Interviewer: What surface does the binder cover on this target, a bacterial ATPase?

Designer: A patch of loops, strands and helices that mixes arginines with exposed backbone and some nonpolar side chains. Every structure and every effect on binding here is computed, not measured.

Interviewer: The target sequence is: MREGERRGTVGRESKNPYFEGQKYPEPTVCPRCSLVYHAGRWQKVDEAPSHPVQESHCPACRREIDRYPAGLVVLRGAYLKKHHQEILNIVRNQAASAAAARPLQRIMWVKEGQGEVEIATTNGHLALRIGKAIKSASKGDLTIKRAAEDQLVRVYWERED

The starting minibinder, 66 residues long, is: NKREELLDFLEEIENAFEKFQSRFEDKVEELDEKGIIDDYEYALLMEFMHELFKEFVKIMEELKSQ

The two are predicted to dock like this:
């Protein structure tokens, strides 16, 4: 159990334990990734604040610690095997693009095996961007699924030839 | 047949909802990227959309189970 996650905000507004819109005292610093909550945003800073009001894991680190993604991308097909490095470069480029402006949008893991690549993200939009970027560059079949029982955006891309 | 016509309509509505949801989320992302909304507003809008989706699915499943 993480100390910063016992704040009462979730109990008032949302039953979602990963509701990311908590209002934190400013400045709050994430002890894992060093993002600073200031001006209503988790953001990167050049210098750590001297006296943070508190430490609390940012929403992205909470998901990483719990291994609870908001997005999942599954890549399949013979084309993937032939063009593995090219496709993974697209994935890395999307993550790098997000990291600069959207520090809460991260890749959590990339798992490879059995002819598949699975990419987990802290944010559903990043998963969508990855899938769409691969579809745009490499064609194939893109399927996006959402389920009511969870807030996980599932993105499937497949190309055999 | 009458049942098939209803199911076709529900599929049409599900497709329309998916397009609406995508447009909504794309706009929220745009507003966030431009700094027009903060992290709280971003999360509130996304939670609203998810709650709306849950209720929509509940009703669609009820209609299909009749």
């Amino acid at each position: 159990m993480r100390e910063g996650e016992r704040r009462g905000t979730v109990g008032r507004e949302s039953k979602n334990p990963y509701f990311e819109g908590q209002k934190y005292p400013e400045p709050t610093v994430c002890p894992r990734c060093s993002l600073v909550y200031h001006a209503g945003r988790w953001q990167k800073v050049d210098e750590a604040p001297s006296h943070p009001v508190q430490e609390s894991h940012c929403p992205a680190c909470r998901r990483e610690i719990d291994r609870y993604p908001a997005g999942l991308v599954v890549l399949r097909g013979a084309y993937l095997k032939k063009h593995h490095q090219e496709i993974l470069n697209i994935v890395r480029n999307q993550a790098a693009s997000a990291a600069a402006a959207r520090p809460l949008q991260r890749i959590m893991w990339v798992k490879e095996g059995q002819g598949e690549v699975e990419i987990a993200t802290t944010n559903g939009h990043l998963a969508l961007r990855i899938g769409k970027a691969i579809k745009s560059a490499s064609k194939g079949d893109l399927t996006i699924k959402r389920a009511a029982e969870d807030q996980l955006v599932r993105v499937y891309w497949e190309r055999e030839d | 047949n009458k049942r098939e016509e209803l199911l076709d309509f529900l599929e049409e509505i599900e497709n329309a909802f998916e397009k609406f949801q995508s447009r909504f989320e794309d706009k929220v992302e745009e507003l966030d990227e431009k700094g027009i909304i903060d992290d709280y507003e971003y999360a509130l809008l996304m939670e609203f959309m998810h709650e709306l989706f849950k209720e929509f699915v509940k009703i669609m499943e009820e209609l299909k189970s009749q």

Round one makes Q21Y and E29N in the binder's first helix. Q21 rests against target R146, while E29 pairs with target R102 and touches H125. Is predicted binding better, or not?

Designer: Not better; about the same, so the start remains the running best. Y21 still rests on R146, and N29 hydrogen-bonds to H125. Binder D26 gains a salt bridge to target K132, which may help offset the one lost.

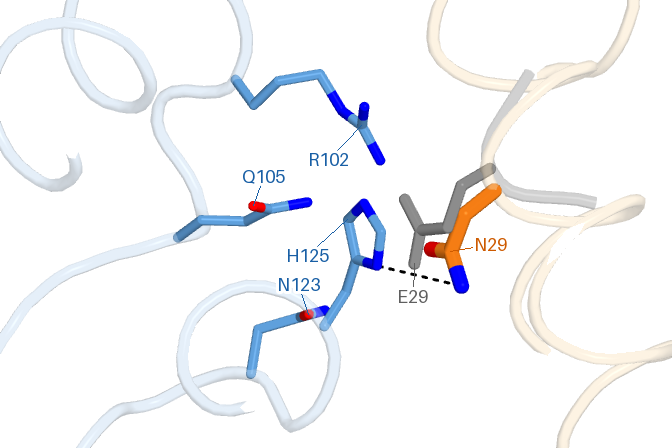
E29N near target R102 and H125, with the old side chain gray, the new one orange and target residues blue. Only one of the repeated predictions is pictured each time, with dashes for its possible hydrogen bonds; the text goes by what most predictions agree on, which may be fewer bonds.

Interviewer: Round two makes Y42I, E47R and F53W in the second helix. On the target, Y42 hydrogen-bonds to N123, E47 to S14, N16 and Q151, and F53 covers R146 through A148. In which direction does predicted binding move?

Designer: Downward, so all three are dropped. I42 has no lasting contact, and R47 only touches target F19, though W53 bonds to R146's backbone. The lost hydrogen bonds are a plausible cause, but no single mutation can be blamed.

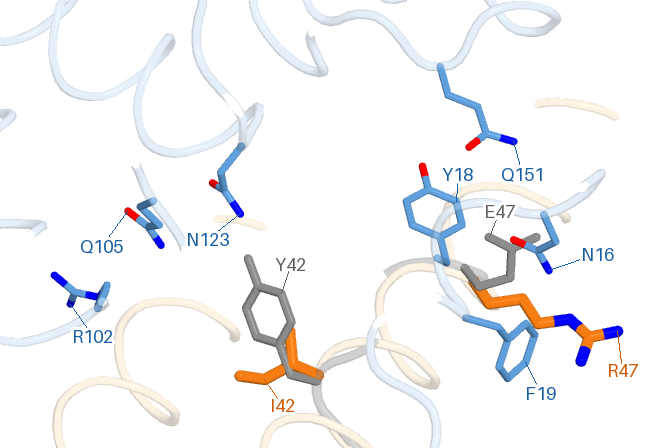
E47R and Y42I with target N16, F19, N123 and Q151.

Interviewer: Round three makes D32Y in the first helix, where the aspartate forms salt bridges with target R41 and R102. Is the modelled effect enhancing, neutral or detrimental?

Designer: Enhancing, and this becomes the running best. Y32 lies against both arginines and keeps a backbone hydrogen bond with R41, while binder E33 picks up a salt bridge to R102. Arginine's flat end suits aromatic rings, so the binder probably gains packing while retaining some charge pairing.

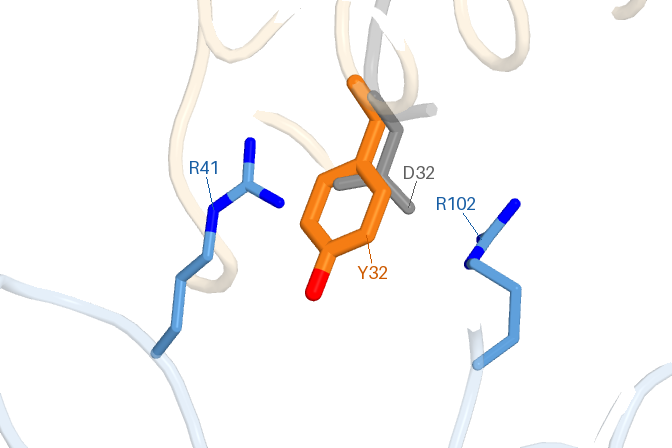
D32Y with target R41 and R102.

Interviewer: Round four makes E29Y, replacing the glutamate that pairs with target R102 and touches H125. Is binding expected to improve?

Designer: No, it's far worse, and E29 stays. Y29 touches H125 without the salt bridge, and binder Y32 and D38 lose their contacts with target R41 and G40. Since asparagine is tolerated in round one, bulk seems a likelier problem than lost charge alone.

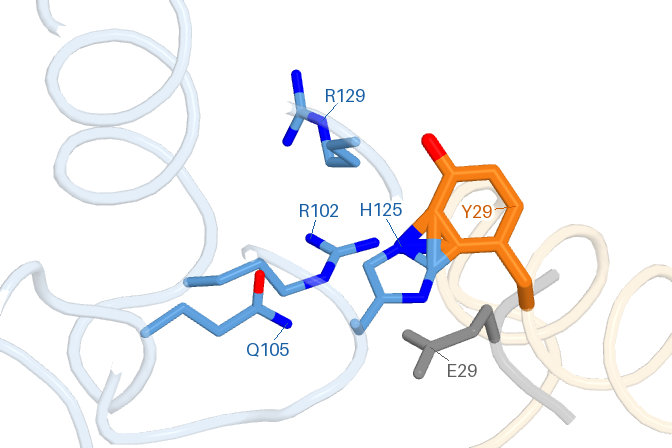
E29Y with target R102, Q105, H125 and R129.

Interviewer: Round five combines R3S, L44Q and H50W. Binder R3 has no stable contact; in the second helix, L44 grazes target F19 and H50 touches Q151. Which way do they push predicted binding?

Designer: Upward, and all three join the running best. W50 spreads across target R146, A148, Q151, L152 and V153, Q44 settles on F19, and S3 stays free. Binder S22 also gains a hydrogen bond to R146. The larger ring plausibly covers this patch better, although its contribution isn't isolated.

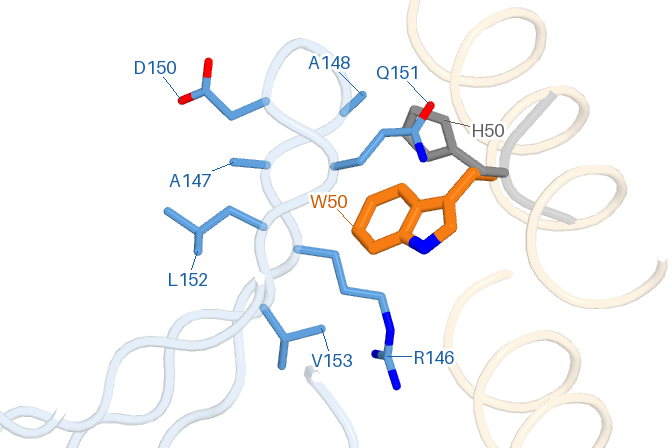
H50W with target R146, A148, Q151, L152 and V153.

Interviewer: Round six changes that tryptophan with W50F and adds Y40E, where the tyrosine lies along target loop residues G21 to K23. How would you classify the computed effect?

Designer: Detrimental, so neither is kept. E40 forms a salt bridge with K23, but F50 reaches only target D150 and Q151, and binder S22 and E47 lose hydrogen bonds. That fits a need for the broader ring, though Y40E may contribute.

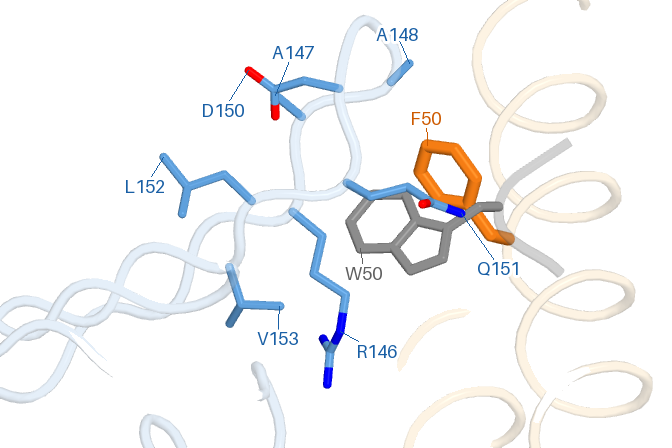
W50F with target R146, D150, Q151 and V153.

Interviewer: Round seven makes S22E, at the first-helix serine bonded to target R146. Is modelled binding better?

Designer: Essentially unchanged, and serine stays. E22 only brushes target K132 and R146. A nearby opposite charge apparently adds little without a settled pairing.

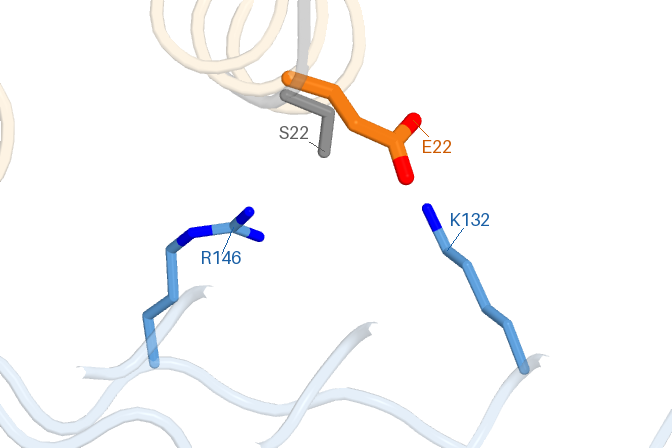
S22E with target K132 and R146.

Interviewer: Round eight makes E18K, Q21H and D26H along the first helix. E18 skims target I144 and R146, Q21 leans on R146, and D26 has no regular partner. Where does predicted binding go?

Designer: Nowhere much, so the running best stands. H21 keeps the R146 contact, K18 and H26 don't engage, and binder S22 loses its hydrogen bond. These side chains seem to contribute little at this stage, or to be replaceable.

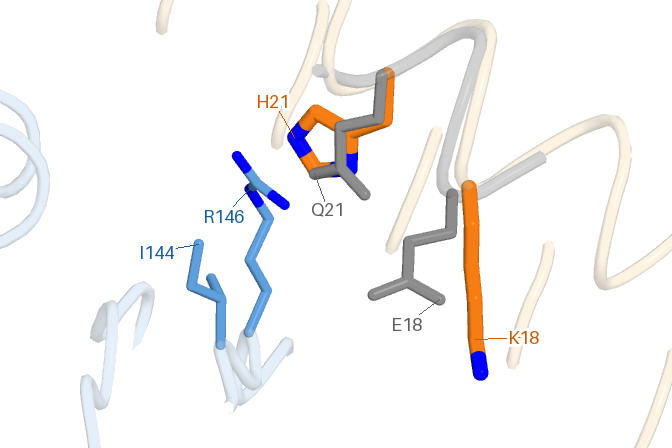
Q21H and E18K with target I144 and R146.

Interviewer: Round nine makes E29D and Y40L. E29 now only touches target H125, and Y40 still lines G21 to K23. Is the prediction enhancing, neutral or detrimental?

Designer: Enhancing, and both carry forward. D29 forms salt bridges with target R102 and R129 and a hydrogen bond with Q105, while L40 sits against F19 and G21. Binder E18 also engages target I144 and R146, and binder E25 bonds to H125. The shorter acid may fit better between the arginines, but leucine's nonpolar contact could matter too.

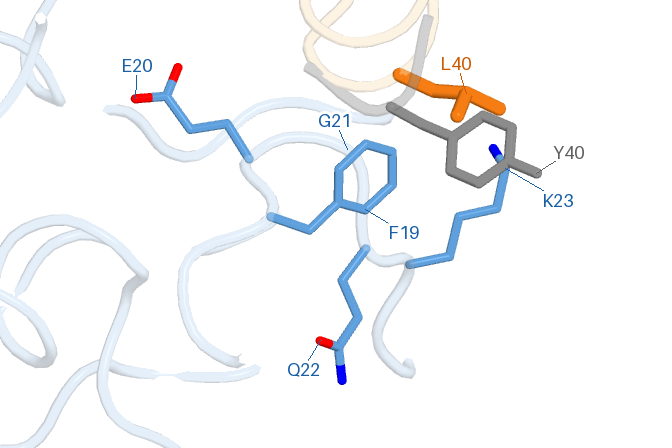
Y40L with target F19 through K23.

Interviewer: Round ten makes K2N and F53H. Binder K2 has no target partner, and F53 rests on target R146 and A148. Is computed binding better, or not?

Designer: Not. It's worse, and both are dropped. H53 keeps those contacts and bonds to R146's backbone, while N2 stays free. Binder E18 loses target I144 and binder E25 loses H125, which might account for the decline.

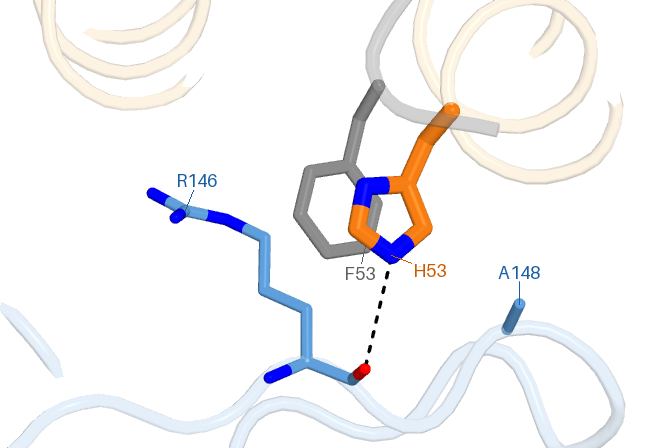
F53H with target R146 and A148.

Interviewer: Round eleven pairs the same F53H with K19D, at a first-helix lysine with no firm contact. In which direction does the prediction move?

Designer: It stays about level, and neither is kept. H53 again bonds to target R146's backbone, and D19 makes no contact. Histidine brings no gain in either pairing, but the contacts don't clearly establish why the outcomes differ.

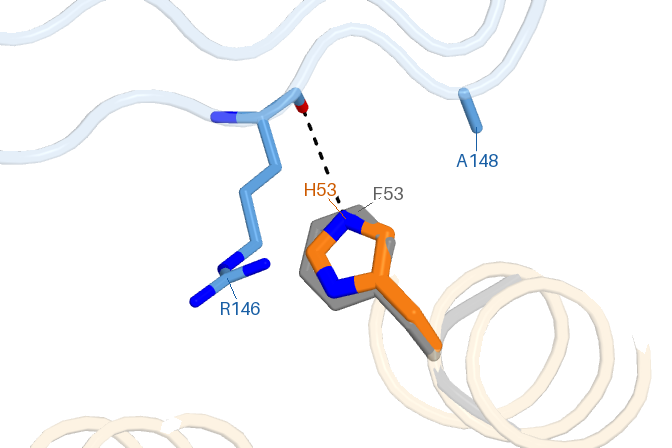
F53H beside target R146 and A148.

Interviewer: Round twelve makes E25Q, A43L and E47D. On the target, E25 engages H125 and R146, A43 sits against F19 and E20, and E47 bonds to Q151. How do you classify the effect on predicted affinity?

Designer: Strongly detrimental, so none is kept. The binder shifts, Q25 touches H125 without the R146 salt bridge, and L43 and D47 lose contact. Leucine may be too large and aspartate too short, but I can't separate those effects from the lost charge.

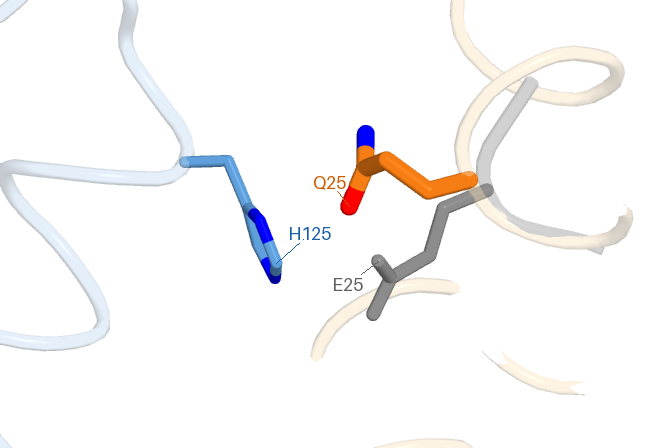
E25Q with target H125, the old binder laid onto the new pose.

Interviewer: Round thirteen makes N1G, at the binder's tip, which has no lasting target contact. Is binding expected to be better?

Designer: No, about the same, so N1 stays. Glycine makes no contact either, which is probably why.

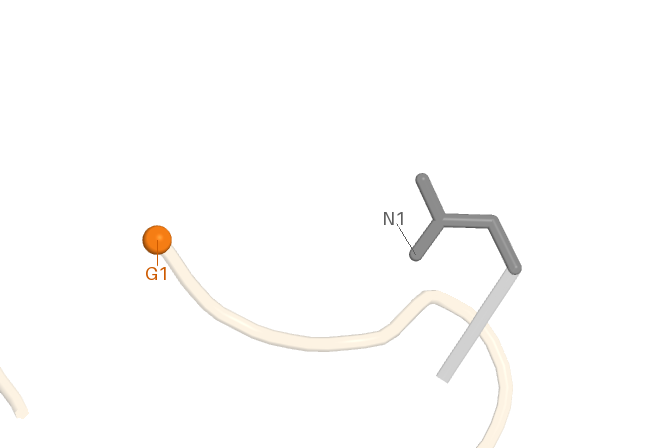
N1G, the old binder laid onto the new pose, with no target residue near enough to draw.

Interviewer: Round fourteen makes D39F. At the start of the second helix, D39 hydrogen-bonds to the backbone of target G40 and W42. Which way does modelled binding go?

Designer: Downward, and D39 stays. F39 touches target E20, G21 and R41, but both hydrogen bonds vanish, the binder shifts, and its E18 and Q21 lose target R146. Phenylalanine's ring can't replace aspartate's hydrogen bonding, which likely helps position the binder.

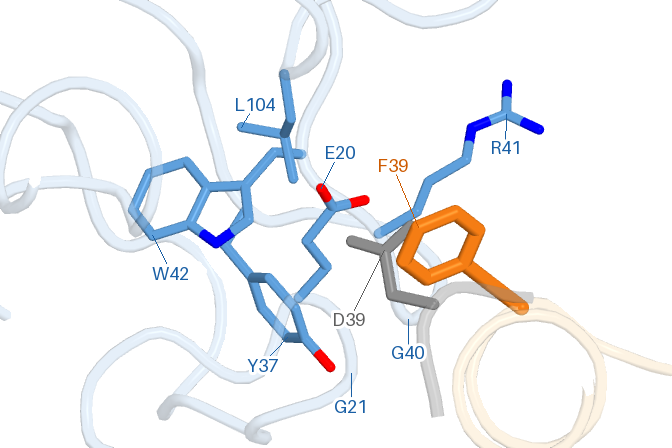
D39F with target E20, G21, G40, R41 and W42.

Interviewer: Round fifteen makes D26Y, D38Q and Y42K. D26 bonds to target H125, D38 in the binder's loop touches target G40, and Y42 bonds to target Q105 and N123. Is the computed effect enhancing, neutral or detrimental?

Designer: Detrimental, so the running best holds. Y26 lies across target H125, L128, R129 and K132, and Q38 bonds to R41, but K42 only grazes Q105 and binder E25 loses H125. The added packing apparently doesn't repay the lost hydrogen bonds.

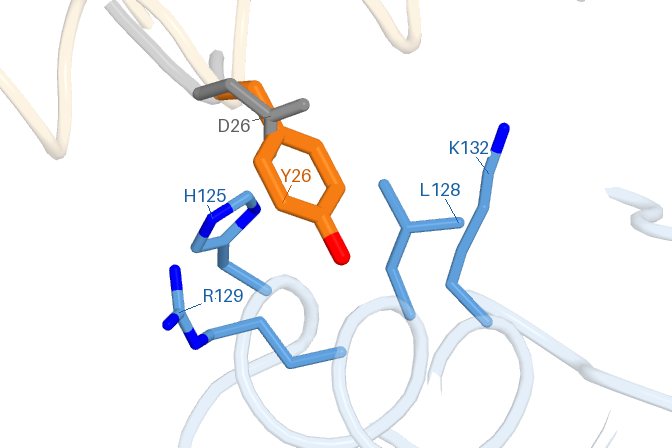
D26Y with target H125, L128, R129 and K132.

Interviewer: Round sixteen makes K2N, K19D and E55P, all at helical binder positions without stable target contacts. Is predicted binding better?

Designer: It's about unchanged, and none is adopted. The new residues don't engage the target either. Proline usually strains a helix, so this result says little about how well the binder would fold.

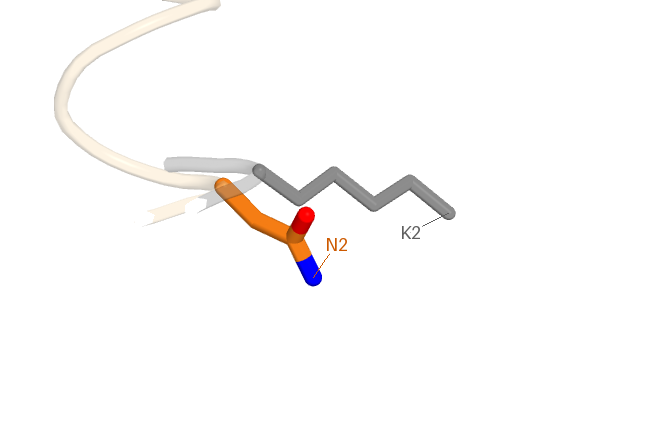
K2N, the old binder laid onto the new pose, with no target residue near enough to draw.

Interviewer: Round seventeen makes D26Y, E33K and Y42R. On the target, D26 bonds to H125, E33 touches A101 and pairs with R102, and Y42 bonds to Q105 and N123. Where do they push predicted binding?

Designer: Sharply downward, and they're discarded. The binder can't be placed reliably, so its new contacts are unknown. Swapping in positive charges and removing acids near target R102 and R129 may cause repulsion.

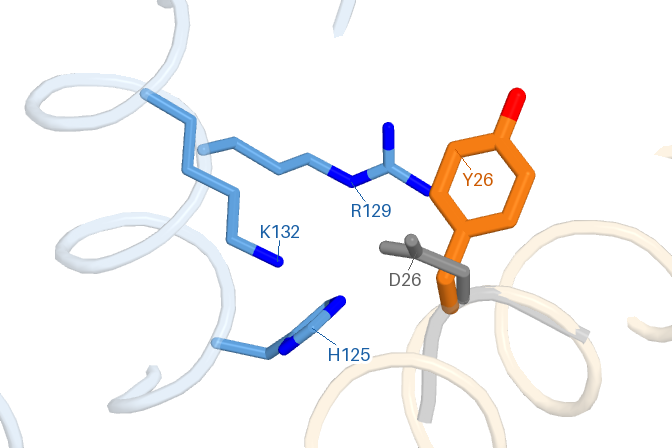
D26Y with target H125, R129 and K132, the variant laid onto the earlier design's pose.

Interviewer: Which design is best overall?

Designer: The one from round nine, carrying R3S, E29D, D32Y, Y40L, L44Q and H50W. It is predicted to bind far better than the start, with a confidently modelled interface.

Its sequence is: NKSEELLDFLEEIENAFEKFQSRFEDKVDELYEKGIIDDLEYAQLMEFMWELFKEFVKIMEELKSQ

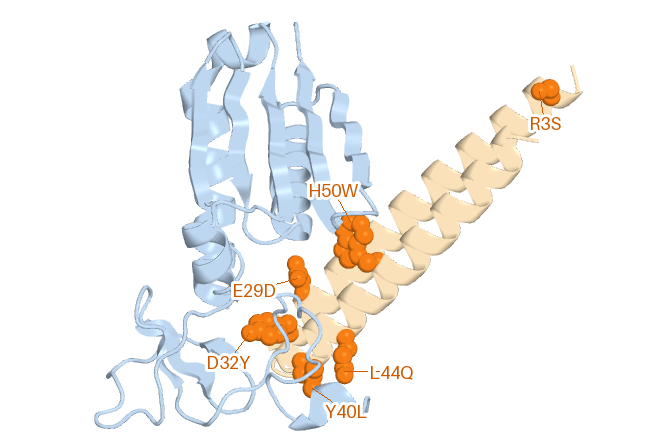
The final complex, target pale blue and binder pale orange, with side chains that differ from the start as orange spheres.

Interviewer: What does this target want from a binder?

Designer: The predictions favor an acidic first helix: E18 and E25 toward target R146, D26 toward H125, and D29 and E33 toward R102, with D29 also reaching R129. They favor aromatic rings at particular sites: Y32 against target R41 and R102, and W50 with F53 over R146 and A148.

Elsewhere on the binder's second helix, they favor hydrogen-bonding side chains at D39, Y42 and E47, with nonpolar L40 and small A43 against target F19. Several of these preferences rest on mutations made together, so they remain inferences.

They argue against bulky rings at binder positions 29 and 39, against giving up established hydrogen bonds merely for more packing, and, more tentatively, against positive charges facing the target's arginines.